# Designing a minibinder against Deefgea CutA

The site on the divalent-cation tolerance protein CutA from Deefgea poses a problem of mixed chemistry. Proline and aromatic rings offer nonpolar surface, but they lie among acidic side chains and exposed loop backbone. A binder has to cover the rings without leaving the polar groups stranded. All structures and binding effects described here are computed, and none is measured.

Target sequence, possibly one domain of the protein: MTTPTEILIVWCNCPDHATATHLASGLVKEKLAACVNVLPAVESIYHWENRLENATEVPLMIKTTRANYCQLENWLQTHHPYTIAEIIATPVTAGLPAYLNWVRTATAENI

Starting binder, 81 residues: MISFARLDPYVRSLYESYLRRGGSPRLALAVLKILLQEEYYDEAAEFYREAIRRHPRNEDVREYGRRIREALRRERRRRQQ

Modelled complex:
């Protein structure tokens, strides 16, 4: 039986690299994410309005906490260029304790 | 008539991606959203004319015509205060 993790990996695809770096910087500046990796571009294949679409997208790999997720999601919906942004989260089930603790402190509200 | 040169580099890059990649409706909507959100209302109006020409039957693109008109009206009222 696995205890729910406090740390999440959030995935979000962007239309180009400039969007990806803009969003990544914003998330870190707002302390909604401890770290965001801007990955190499991918080819996204999907149906949209009865058409098979093929788009180049730049993925973000976002490290954050469960506590920040709702605020992070709202921030992304506001700032992401797409009306329906691809935002999904997976729990971190194991990790280096010092690193996981860093994610918590980097996204905690400092007083 | 209206220069896109004054856009923040990120916003201009998104617009250029739209042009370079064949002008998909999803990218058109992305450009329109960000131009309005960043308050580039004149540029939004100019881009809208191109977007509607390329996507005349797209309901979401057409709705931006109303939203841009409303935003321009609000901007004019703010300037008069």
């Amino acid at each position: 039986m696995t205890t729910p993790t406090e740390i999440l990996i959030v995935w979000c695809n962007c239309p180009d690299h400039a969007t990806a770096t803009h969003l990544a910087s914003g998330l870190v500046k707002e302390k909604l994410a401890a770290c965001v990796n801007v990955l190499p571009a991918v080819e996204s294949i999907y149906h949209w309005e009865n058409r098979l679409e093929n788009a180049t997208e730049v993925p973000l790999m976002i490290k954050t906490t469960r506590a920040n997720y709702c605020q992070l999601e709202n921030w992304l919906q506001t700032h992401h260029p797409y009306t329906i942004a691809e935002i999904i989260a997976t729990p971190v089930t194991a990790g280096l304790p010092a690193y996981l603790n860093w994610v918590r402190t980097a996204t905690a509200e400092n007083i | 008539m209206i220069s896109f040169a004054r856009l923040d580099p990120y916003v201009r890059s998104l617009y250029e991606s739209y042009l370079r990649r064949g002008g998909s409706p999803r990218l058109a909507l992305a450009v329109l959203k960000i131009l309005l959100q960043e308050e580039y209302y004149d540029e939004a109006a100019e881009f809208y004319r191109e977007a509607i020409r390329r996507h005349p039957r797209n309901e979401d693109v057409r709705e931006y015509g109303r939203r841009i008109r409303e935003a321009l009206r609000r901007e004019r009222r703010r300037r008069q205060q």

The starting binder meets the target with Y10, L14, S17 and R21 from its first helix, and R26, A30, K33, I34 and Q37 from its second. Each mutant is made from the running best and compared with it.

1. For R26W, the predicted change in binding is a large decrease. In the starting design, R26 on the binder's second helix forms a salt bridge with target E57, hydrogen-bonds to Y46 and the I84 backbone, and lies against Y82. The mutant has no reliable placement on the target. Tryptophan lacks arginine's charge and flexible reach, so it probably cannot serve this group of polar partners.

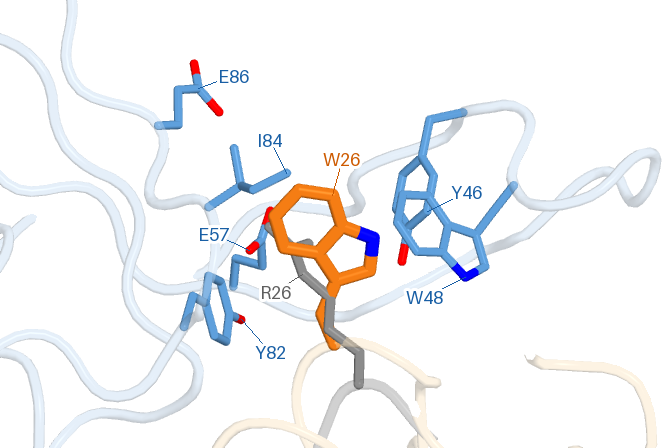
R26W beside target Y46, E57, Y82 and I84, with the old side chain in gray, the new one in orange and target residues in blue. Only one of the repeated predictions is pictured each time, with dashes for its possible hydrogen bonds; the text follows the consensus of the predictions, so the two can differ.

2. With L14N in place, the target is predicted to be engaged far worse than by the running best. L14, on the binder's first helix, rests against target P15 and P81, and the mutant's binding position is uncertain. Proline rings offer no hydrogen-bonding partner to an amide, which may make asparagine a poor substitute for a hydrocarbon here.

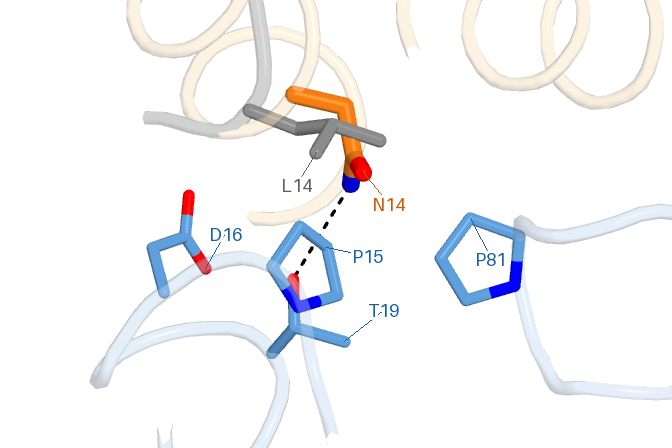
L14N with target P15, D16, T19 and P81.

3. With L14Y, the binder is expected to grip the target much worse. Leucine's fit against the target prolines again gives way to an unresolved complex. Aromatic rings often pair well with proline, so this result and that of L14N together suggest that the position needs a moderate size as well as nonpolar character.

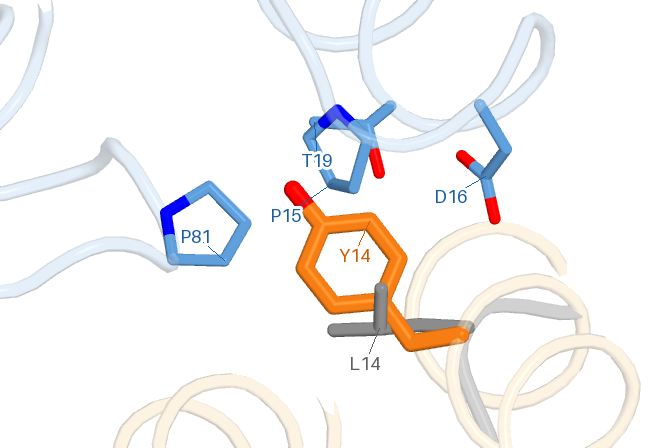
L14Y laid onto the earlier design's pose, near target P15, D16, T19 and P81.

4. Of the running best and the R26A, K33R mutant, the better predicted binder is the running best, by far. Alanine removes the group that pairs with target E57. K33, also on the second helix, lies across target P81 and hydrogen-bonds to the backbone of Q77 and H80; arginine keeps its charge but changes its shape. No dependable complex emerges, and the blame cannot be divided between the edits.

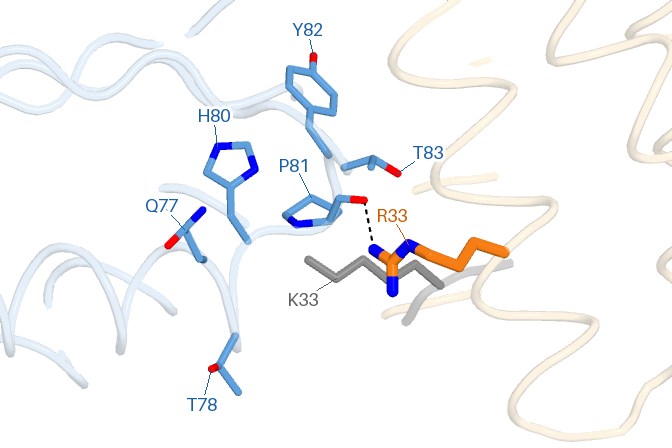
K33R with target Q77, T78, H80 and P81.

5. The binder is changed by Y10W, and a large enhancement of binding is predicted. Y10, on the first helix, sits against A18 and H22 of a target helix. W10 keeps those contacts and also reaches T19. The broader indole ring probably covers more of the helix face, burying additional surface. This mutant becomes the running best.

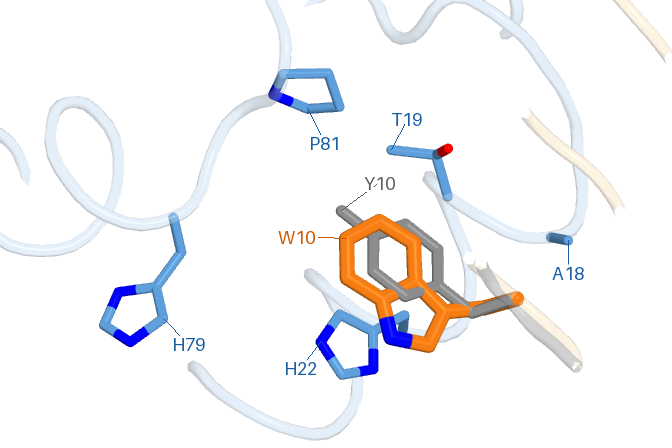
Y10W with target A18, T19 and H22.

6. For S13N with R26F, the computed effect on binding is a large decrease. S13, on the binder's first helix, only grazes target D16 and A18, whereas R26 has several polar partners that phenylalanine cannot hydrogen-bond to. The mutant finds no clear position on the target. Losing arginine is a plausible cause, though this pair does not isolate it.

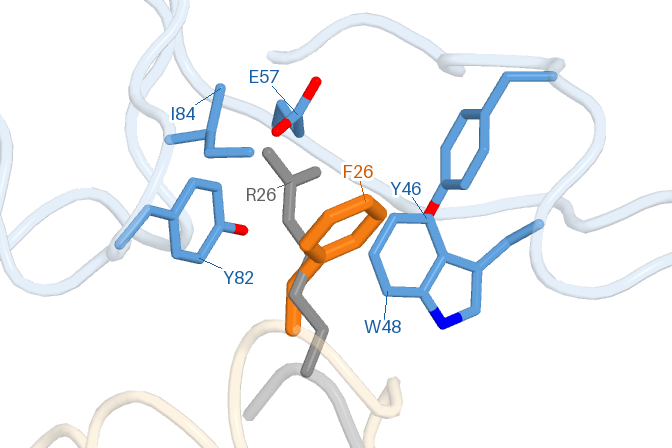
R26F with target Y46, E57, Y82 and I84.

7. With P25L and A28S in place, the target is predicted to be engaged about as well as by the running best. Both edits lie on the binder's second helix. P25 just brushes target R51, while L25 settles against W48, and position 28 makes no lasting target contact with either side chain. R26 also loses its hydrogen bond to the target's I84 backbone. The gain and loss may cancel, or both may matter little. Neither edit is kept.

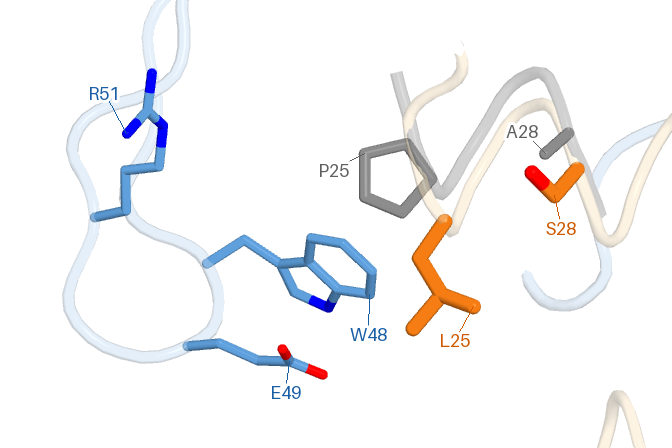
P25L and A28S, with target W48, E49 and R51.

8. With S13Y and Q37N, the modelled grip on the target is much worse. Tyrosine puts a large ring where serine scarcely meets target D16 and A18. Asparagine shortens Q37, which hydrogen-bonds from the second helix to the target's T78 backbone. Crowding or lost reach could be responsible, but the mutant's arrangement on the target is too uncertain to tell.

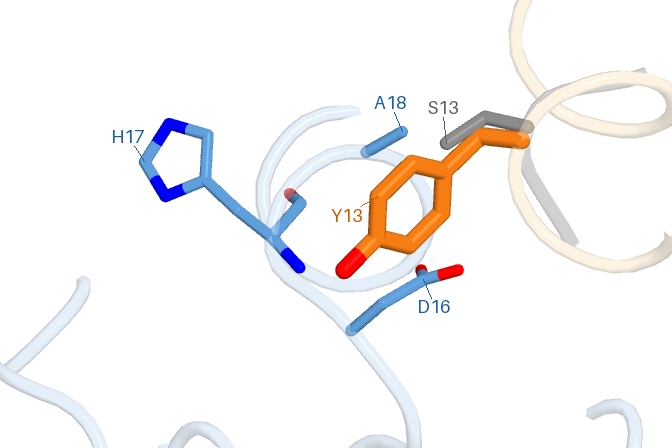
S13Y laid onto the earlier design's pose, near target D16, H17 and A18.

9. Between the running best and the mutant carrying R26F alone, the prediction strongly favors the running best. F26 still lies against target Y82, but the salt bridge to E57 and the hydrogen bonds to Y46 and the I84 backbone are gone. Contact with the ring therefore seems insufficient without arginine's polar interactions. This edit could by itself account for the result of mutant 6.

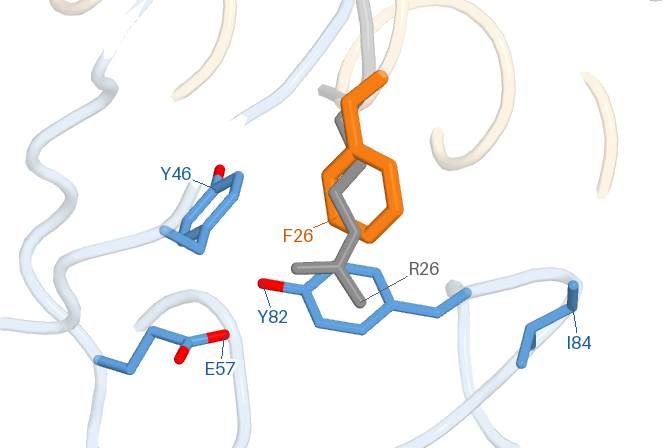
R26F with target Y46, E57, Y82 and I84.

10. The edit Q37L brings a predicted enhancement of binding. The binder trades glutamine's hydrogen bond to the target's T78 backbone for leucine's contact with H79. Binder K33 picks up a hydrogen bond to the T78 backbone, while R26 loses its bond to the I84 backbone. Nonpolar contact with the histidine may be worth more than a hydrogen bond for which water competes. This mutant, carrying Y10W and Q37L, is the new running best.

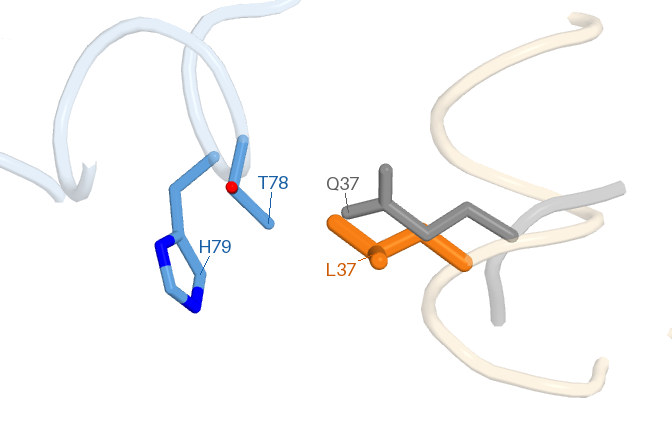
Q37L with target T78 and H79.

11. For A30F, the expected change in binding is a steep decrease. A30, on the binder's second helix, fits against target P81 and Y82 with just a methyl group. The phenylalanine mutant has no trustworthy bound structure. The helix probably passes too close to this loop to admit a ring comfortably.

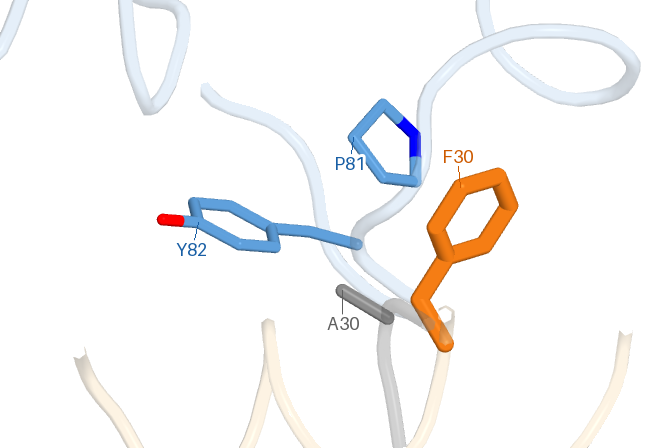
A30F with target P81 and Y82.

12. With L27I and I34R in place, predicted engagement of the target is far poorer than for the running best. On the binder's second helix, L27 lightly touches target P15 and Y82, and I34 presses against P81. How the mutant would sit is unclear. A charge beside the proline ring is a likely liability, although the altered branching at position 27 may contribute.

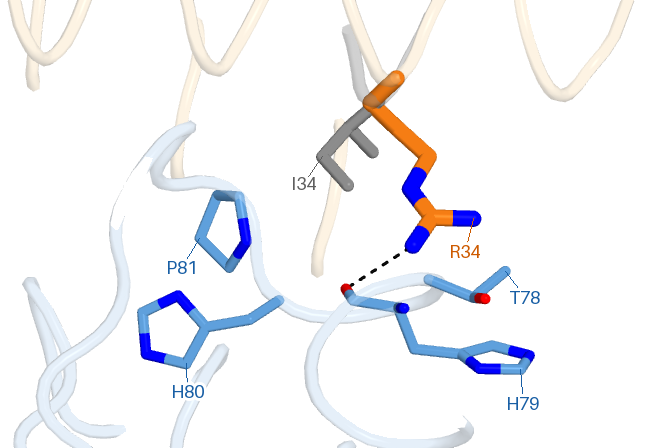
I34R with target T78, H79, H80 and P81.

13. With I34F, the binder is predicted to hold the target much less well. Isoleucine's contact with target P81 is replaced by no well-defined interface. Since phenylalanine is also nonpolar, the difficulty is probably its bulk or flat shape.

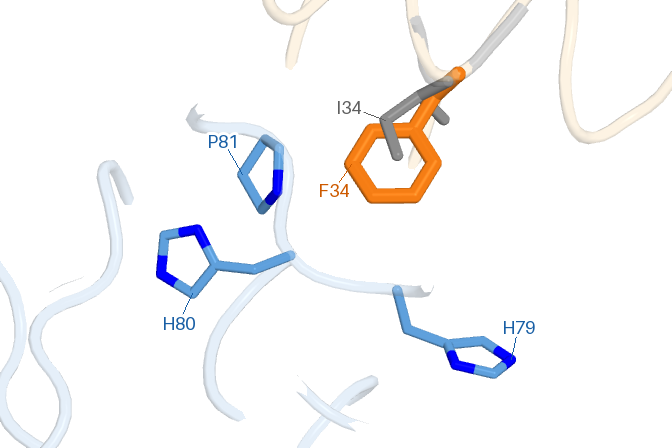
I34F with target H79, H80 and P81.

14. Of the running best and the S17T, A30S mutant, the better predicted binder is the mutant. On the first helix, T17 keeps serine's hydrogen bond to target D16 and adds close contact with that residue. S30 stays against target P81 and gains a hydrogen bond to its backbone, though alanine's contact with Y82 lapses. Each edit adds an interaction with little extra bulk, but neither can be credited alone. Both join Y10W and Q37L in the running best.

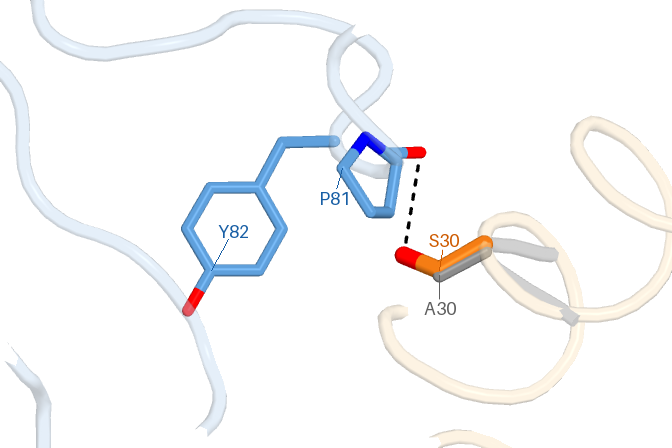
A30S with target P81 and Y82.

15. The binder is changed by K33A and I34V, and a severe impairment of binding is predicted. Alanine cannot make lysine's hydrogen bonds to the backbone of target Q77 and H80, and both edits shorten side chains that cover P81. The mutant cannot be placed with confidence. The loop is probably left too loosely held, though the share of each edit is unknown.

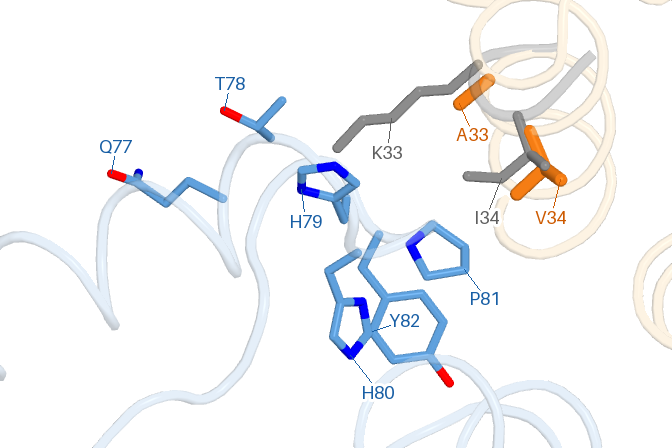
K33A and I34V, with target Q77, H80 and P81.

16. For S30W, the predicted change in binding is a large decrease. W30 gives up serine's hydrogen bond but touches target C14, P15, T19, L23, H80, P81 and Y82. Binder R26 gains contact with target Y46 and a hydrogen bond to Y82, and binder L29 meets P81. However, W10 loses target A18, L14 loses P81, and K33 loses its bond to the Q77 backbone. The ring seems to wedge in and displace its neighbors, so more contacts need not mean a better fit. The edit is dropped.

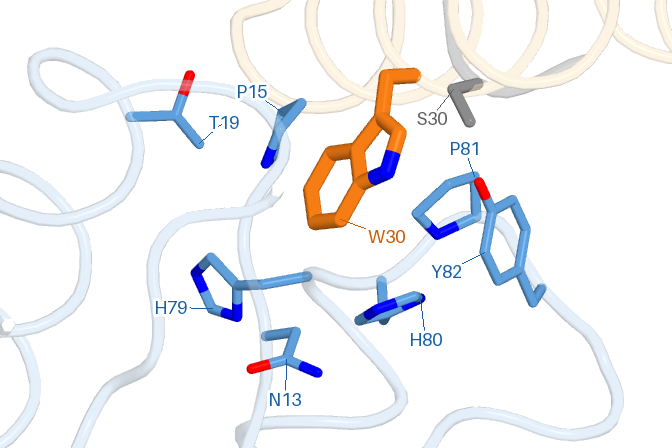
S30W with target P15, T19, H80, P81 and Y82.

The best design overall is mutant 14, carrying Y10W, S17T, A30S and Q37L. Its interface is modelled with confidence, and it is predicted to bind far better than the starting design.

Final binder: MISFARLDPWVRSLYETYLRRGGSPRLALSVLKILLLEEYYDEAAEFYREAIRRHPRNEDVREYGRRIREALRRERRRRQQ

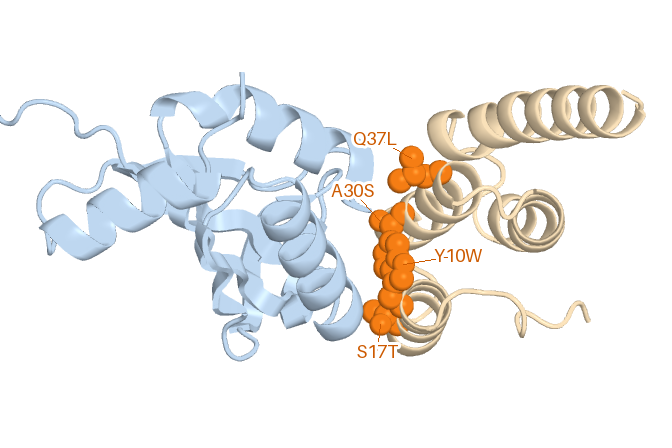
The final complex, with the target in pale blue, the binder in pale orange and the side chains that differ from the start as orange spheres.

The predictions favor a binder that fits closely around target P81, with medium aliphatic side chains at L14 and I34 and a small one, serine or alanine, at position 30. They favor tryptophan at binder position 10 against the target's A18, T19 and H22, and leucine at 37 against T78 and H79. On the polar side, they favor arginine at 26 for target E57 and Y46. The preferred design also has T17 bonding to target D16, though threonine is tried only alongside A30S. It retains K33, changed only in paired edits, and R21, never varied, both bonding to target backbone. The changes to avoid, by these predictions, are aromatic rings at binder positions 14, 26, 30 and 34, a polar amide at 14, and probably a charge at 34 or the shortening of 33 and 34 together.